# Tuning a minibinder against ribonuclease VapC

The target was VapC, a bacterial ribonuclease known as the toxin in a family of toxin-antitoxin pairs. Its binding site combined helical surfaces, bearing both hydrophobic and basic side chains, with loops rich in acidic residues. All structures and binding effects described here were predicted by computer, not measured in a laboratory.

Target sequence: MNGHLLDTNILSELRKAARCNPGVRTWIESADPDGLFVSVLVLGEIRQGIERIKQRDARQATTLERWLQRLSTQFEDRILGVDKRVADQWGRMGLRQPVPTLNALIAATAMVHDLIVVSRDESGYRNTGARLLNPFSML

Starting binder sequence: GDDDEEARLRRKLRQYKRKTKRLIRAAFADIGDDDAEDYFFDRVDGAEDIDDLERQAHDLRRFVRDYHDRHPDFDKARYLRALLRIQLALLSV

Modelled complex:
Amino acid sequence: MNGHLLDTNILSELRKAARCNPGVRTWIESADPDGLFVSVLVLGEIRQGIERIKQRDARQATTLERWLQRLSTQFEDRILGVDKRVADQWGRMGLRQPVPTLNALIAATAMVHDLIVVSRDESGYRNTGARLLNPFSML
Amino acid sequence: GDDDEEARLRRKLRQYKRKTKRLIRAAFADIGDDDAEDYFFDRVDGAEDIDDLERQAHDLRRFVRDYHDRHPDFDKARYLRALLRIQLALLSV
């Protein structure tokens, strides 16, 4: 059974509880909990978002801070870093088309660990060679 | 306001404490470890806020996984799936 590497847009959607997209909710409810992973890069993206709004909306920044902490606790041993293997995979991909560096590194992480990237951003991963699942479109 | 938000958090805390306690009873009926059952039940029952409940859920997840490592015939997927639903709900509170 293949594991899954969750992109930021999936984690953001899961935060919505009852308002969560039905395809995403159905998919996550049937998923293997031990097979769900998160990249440190996604945690970094969330931190960047917090820092961008901190001065404008302190209450929302506090809410996002709690969310980030809960994600870190929930995924503790399933948070994947960018080590030598991932960096090497990224270098070997030889991407000829523009792919955002962050997407390329997330794709490389997925390929090293034999994971399926789960994301709404199909175009962002199309040319990376990573396998992709978009649960937003499933229902 | 702040009072409305606190009331909402207390309702969510009660709701998810109940769900987690039911899960503990179900899982430990299969596991058969009364001391561990009482430990987790008491910690969840005593959780003071959502963050505390999240920590207890995380510890419970780890216990269930470790139990399965020693008892491969134990159906951990059933209980870990139920626990994941609780943990995901706590993300949104």

The 93-residue binder met VapC through its third and fourth helices. Helix 3 ran along target residues R70 to R78 and reached D34. Helix 4 crossed the target's A31 to D34 loop and ended beside its R15, W67 and L71. Each round modified the running best, which at first was the starting design.

## Round 1: S92D

With S92D, at the end of helix 4, predicted affinity was lower, and the replacement was dropped. Serine had rested against target R15 and A17. Aspartate might seem a natural partner for that arginine, but the variant could not be placed reliably on the target. Its extra bulk or the cost of desolvating a charge may have interfered.

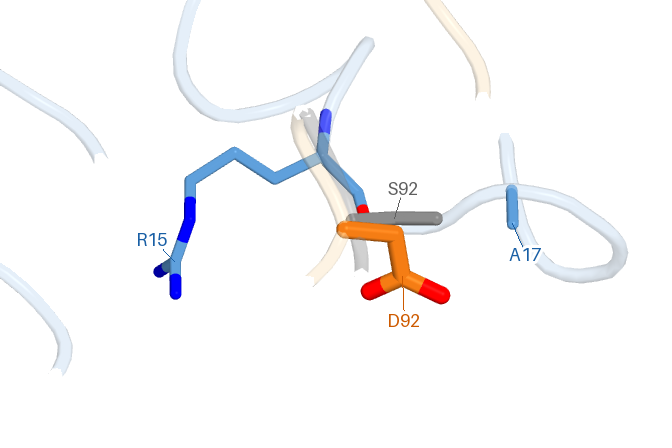
S92D beside target R15 and A17, with the old side chain in gray, the new one in orange and target residues in blue. Dashes in these pictures mark polar contacts in a single prediction; the text counts only contacts that most of the models share.

## Round 2: R81K and L91D

Combining R81K and L91D in helix 4 caused a large predicted loss, so neither was kept. Binder R81 had hydrogen-bonded to the backbone of target S30 and A31, while L91 had nestled among target W67, R70, L71 and Q74. No dependable complex emerged. Lysine offers fewer hydrogen-bonding options than arginine, and aspartate is poorly suited to a hydrophobic patch, so either could have contributed.

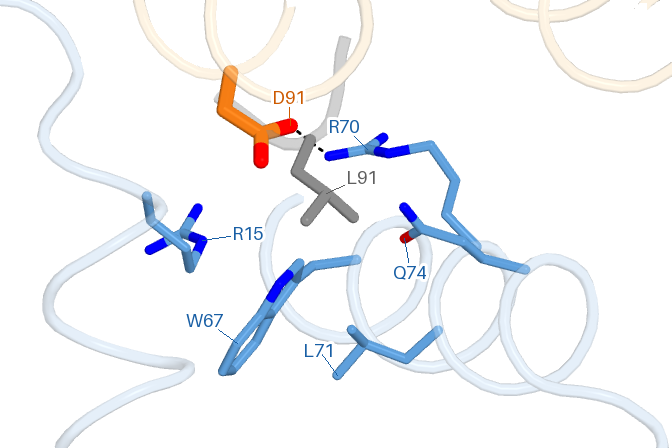
L91D with target R15, W67, R70, L71 and Q74.

## Round 3: L80S

L80S left predicted binding essentially unchanged, and the starting design remained the running best. Serine touched target P33 from helix 4, as leucine had. Elsewhere, binder H58 gained a hydrogen bond to the backbone of target Q74, binder R61 met target P33, and binder R81 lost its bond to target A31. A large hydrophobic side chain seemed unnecessary at position 80.

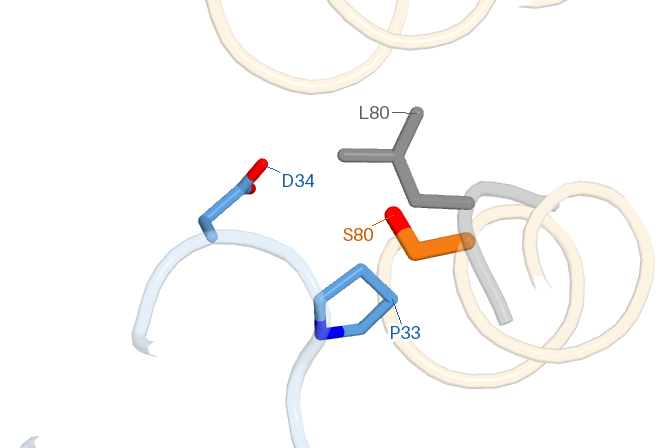
L80S near target P33 and D34.

## Round 4: L91Y

The L91Y variant came out behind in the prediction and was set aside. Leucine had fitted against target W67, R70, L71 and Q74, whereas the tyrosine variant's placement was uncertain. A rigid ring with a polar tip may have matched this patch less well than a compact aliphatic group.

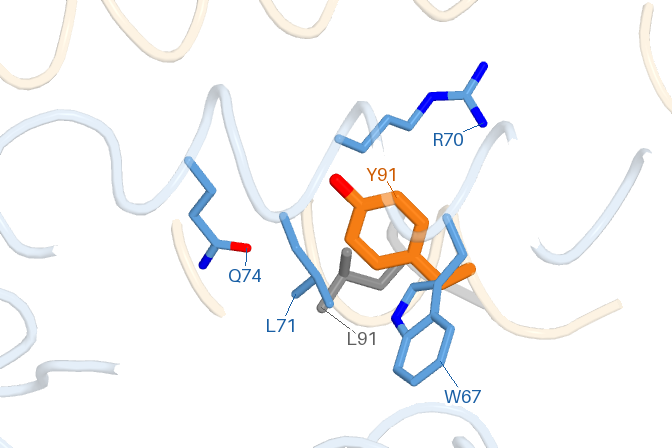
L91Y among target W67, R70, L71 and Q74.

## Round 5: S92K

S92K sent computed binding sharply down, so serine stayed. Its contacts with target R15 and A17 gave way to a complex too uncertain to interpret. Repulsion between lysine and that arginine was plausible, but since aspartate had also lost ground, size or a dislike of either charge probably mattered too.

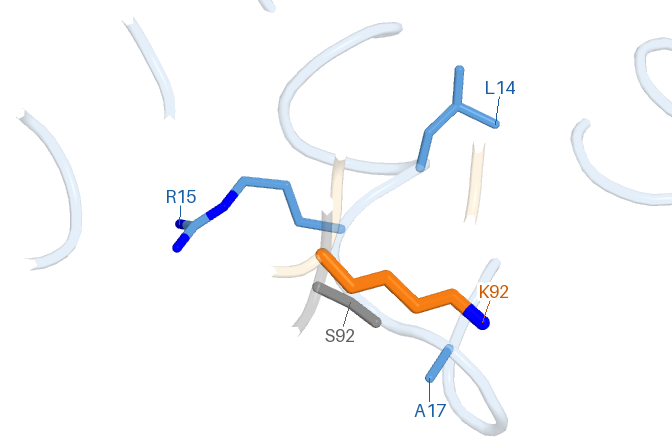
S92K beside target L14, R15 and A17.

## Round 6: Q87K and S92A

After Q87K and S92A, both in helix 4, predicted affinity was much lower, and the pair was discarded. Binder Q87 had leaned on target Q74 and hydrogen-bonded to it through its own backbone, while S92 had touched target R15 and A17. With no trustworthy model of the new complex, the added charge and the missing hydroxyl both remained possible causes.

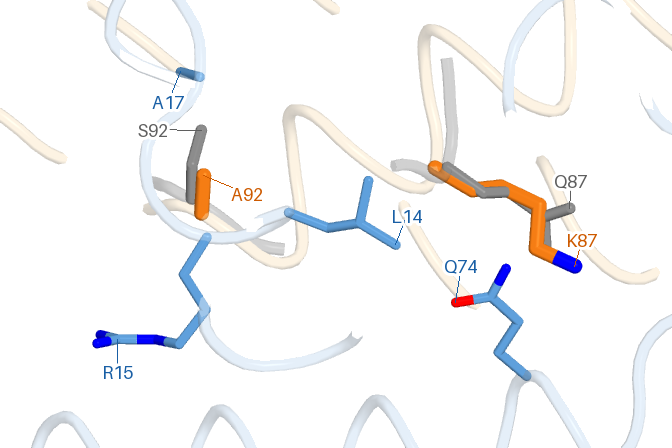
S92A and Q87K with target L14, R15, A17 and Q74.

## Round 7: L80K and S92N

L80K with S92N reduced predicted binding, leaving the starting design in place. The old side chains had met target P33 and target R15 and A17, respectively, and the new contacts could not be established. Earlier single replacements made position 92 a reasonable suspect, but tolerance of serine at position 80 did not guarantee tolerance of lysine.

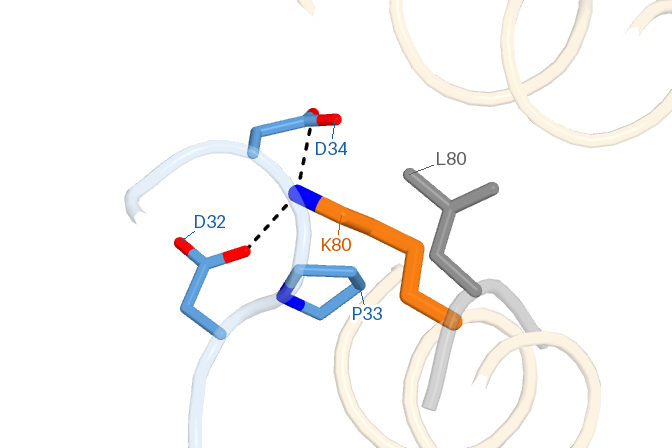
L80K near target D32, P33 and D34.

## Round 8: E54M

E54M, in helix 3, brought a predicted gain and became the running best. Glutamate had only grazed target R70, T73 and Q74, whereas methionine settled against R70. Arginine has a hydrocarbon stem beneath its charged tip, and a flexible nonpolar side chain may have made better use of that surface.

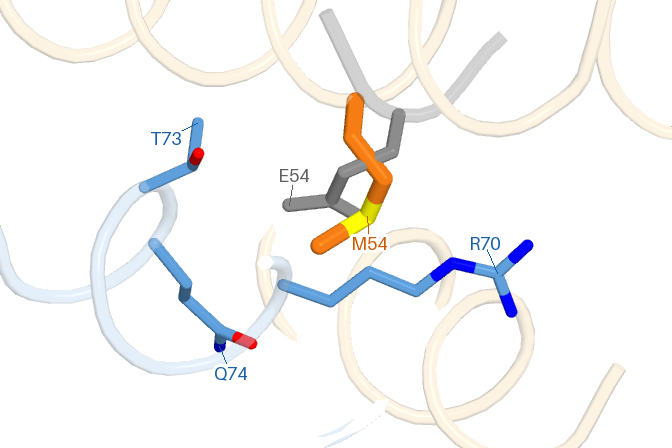
E54M facing target R70, T73 and Q74.

## Round 9: V93E

When V93E was added at the C-terminus, computed binding went down, so valine was retained. In the running best, valine only brushed target R70. Glutamate hydrogen-bonded to it through the binder backbone but formed no salt bridge, and binder R81 lost a bond to the backbone of target E29. The new charge apparently earned too little in return.

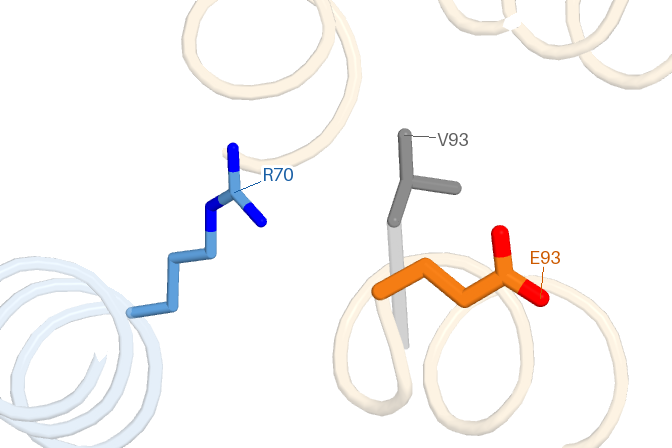
V93E next to target R70.

## Round 10: R61H

R61H, in helix 3, greatly improved predicted binding and joined E54M in the running best. Arginine had formed salt bridges with target D34 and D77 but also pressed against the positively charged target R78. Histidine instead lay against target P33 and hydrogen-bonded to D34. The shorter, largely neutral ring may have eased repulsion while fitting the loop better.

Neighbors shifted too. Binder H58 traded a hydrogen bond to target E76 for one to the backbone of Q74, binder R62 settled on target D77, and binder R65 came near target R78.

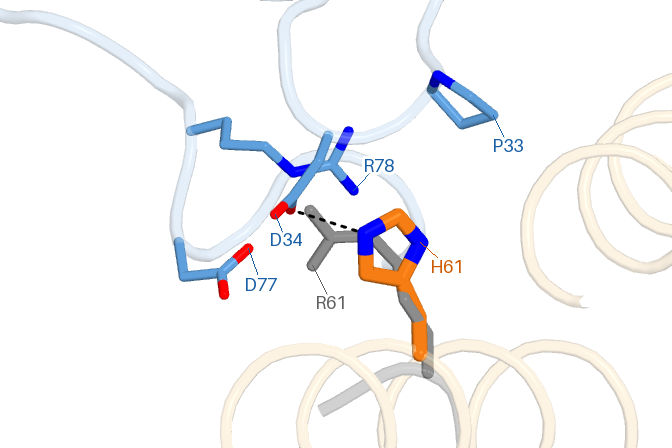
R61H with target P33, D34, D77 and R78.

## Round 11: I50Y and A77N

Together, I50Y in helix 3 and A77N in helix 4 came out ahead in the prediction, and both were carried forward. Tyrosine largely gave up isoleucine's contact with target R70, while asparagine hydrogen-bonded to target D32 where alanine had made no lasting contact. Binder K76 also gained a salt bridge to target D32, and binder M54 spread onto target T73 and Q74. Better engagement of the acidic loop was a plausible explanation, though neither replacement was tested alone.

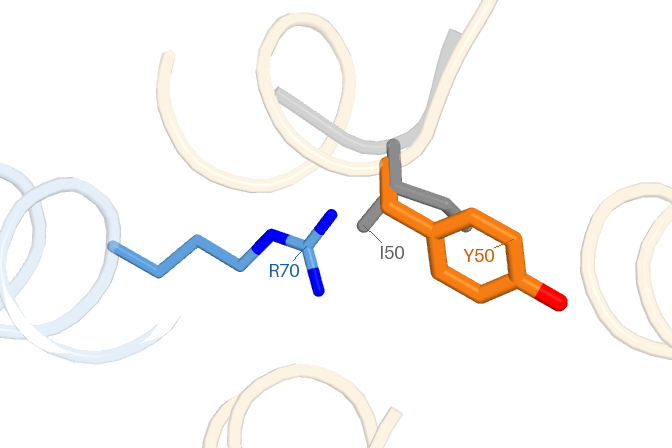
I50Y near target R70.

## Round 12: K76W and R81Y

K76W and R81Y produced a large predicted loss and were not retained. Binder K76 had paired with target D32 and D34, and binder R81 had touched target P33 while bonding to the backbone of S30 and A31. The variant had no reliable bound arrangement. Aromatic rings probably could not reproduce this polar network, although each one's share of the loss was unknown.

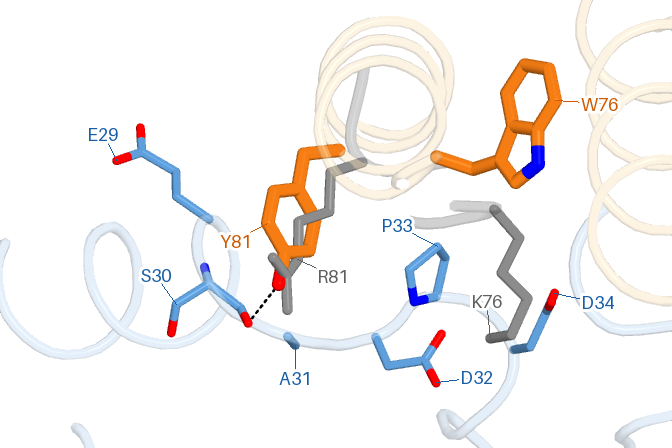
R81Y and K76W along target residues E29 to D34.

## Round 13: L80P and L91P

With L80P and L91P, computed binding fell steeply, and both leucines stayed. Binder L80 had covered target P33, and binder L91 had contacted target W67, R70 and L71. No convincing complex was obtained. Proline lacks the backbone amide hydrogen that helices rely on, so the pair may have distorted helix 4 as well as removing hydrophobic contact.

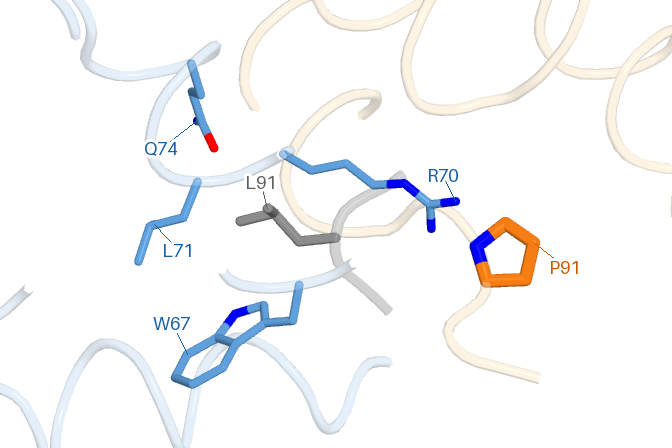
L91P, laid onto the earlier design's pose, with target W67, R70, L71 and Q74.

## Round 14: D3E

D3E made no appreciable difference to predicted affinity and was not adopted. Neither side chain made steady contact with the target from helix 1, consistent with a conservative change outside the interface.

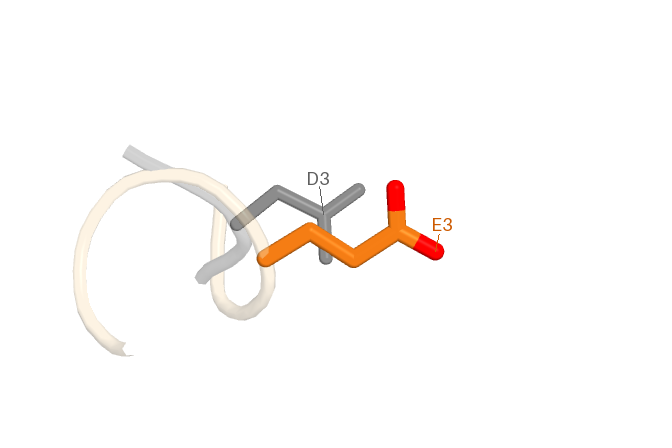
D3E, with no target residue close enough to be drawn.

## Round 15: R55F and L90M

The variant carrying R55F and L90M came out behind in the prediction, so the running best stood. In helix 3, phenylalanine preserved arginine's contact with target T73 but lost its salt bridge to E76. In helix 4, position 90 went from skimming target R70 to bonding with it through the binder backbone. The missing charge pair was a likely cause, but it was not isolated.

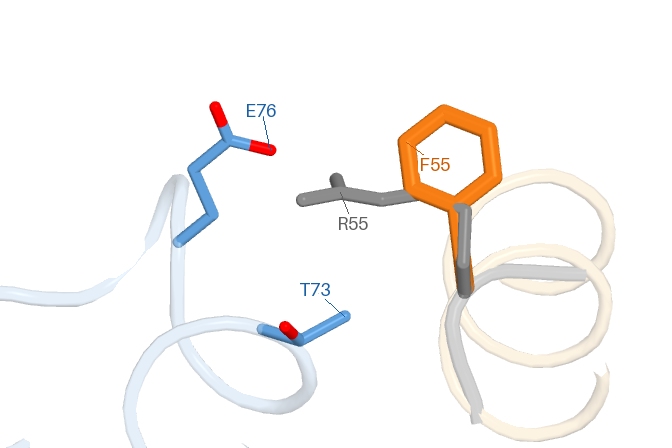
R55F beside target T73 and E76.

## Round 16: Q87L

Q87L strongly reduced predicted binding, and glutamine was kept. Both side chains lay against target Q74, but contacts along helix 3 changed. Binder M54 and R55 lost their packing against target T73, as did binder R62 against target D77, while binder H58 and R62 gained polar links to target E76. Glutamine may have helped position the helices, though these contacts did not fully explain so large a loss.

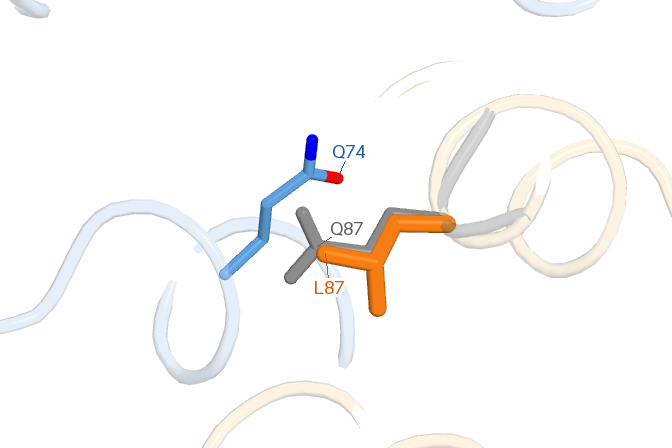
Q87L against target Q74.

## Round 17: R65E

With R65E, in helix 3, predicted affinity was far lower, and the replacement was rejected. Arginine had formed salt bridges with target D34 and D77 despite lying near R78. Glutamate lost both and put a negative charge against target D34. Binder K76 and N77 also let go of target D32. Repulsion probably unsettled the grip on this loop, outweighing a new hydrogen bond from binder H58 to target D77.

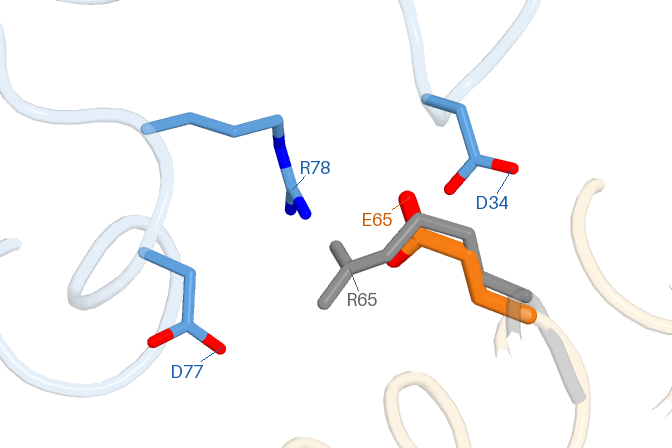
R65E with target D34, D77 and R78.

## The final design

The overall best was the design from round 11, carrying I50Y, E54M, R61H and A77N. Its predicted affinity was far higher than that of the starting design, and its interface was modelled with confidence.

Final binder sequence: GDDDEEARLRRKLRQYKRKTKRLIRAAFADIGDDDAEDYFFDRVDGAEDYDDLMRQAHDLHRFVRDYHDRHPDFDKNRYLRALLRIQLALLSV

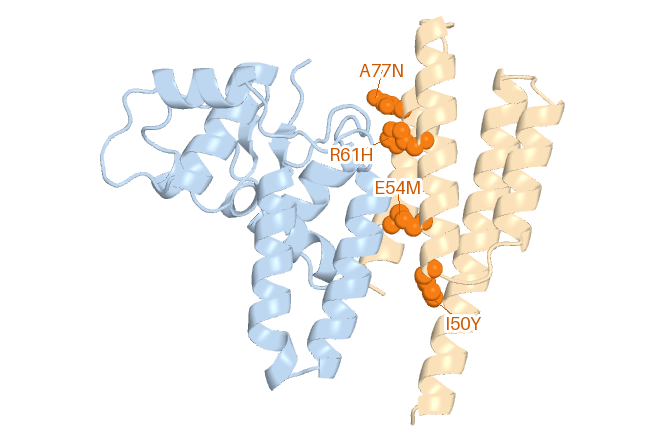
The whole final complex, with the target in pale blue, the binder in pale orange and side chains that differ from the start as orange spheres.

## What VapC wants from a binder

At the target's acidic loops, the predictions favored positive charges and hydrogen-bond donors. Binder R55, R62, R65 and K76 formed salt bridges across target D32, D34, E76 and D77, supported by binder N77 and by R81's bonds to the target backbone. Position 61 was an exception to the preference for positive charge: there, near target R78, histidine did much better than arginine.

On the target's helices, the predictions favored aliphatic side chains, notably binder M54 against target R70 and binder L91 against target W67 and L71. Binder L84 and L88 added contact with target I28 but were never varied. Beside this patch, glutamine was preferred at binder position 87 and a small, neutral serine at 92, while position 80 accepted leucine or serine.

The changes to avoid, according to the predictions, were an acid at binder position 65, leucine at 87, tyrosine at 91, either charge at 92 and glutamate at 93. Paired replacements also argued, less directly, against prolines in helix 4 and against exchanging the basic residues that faced the loops for aromatic ones.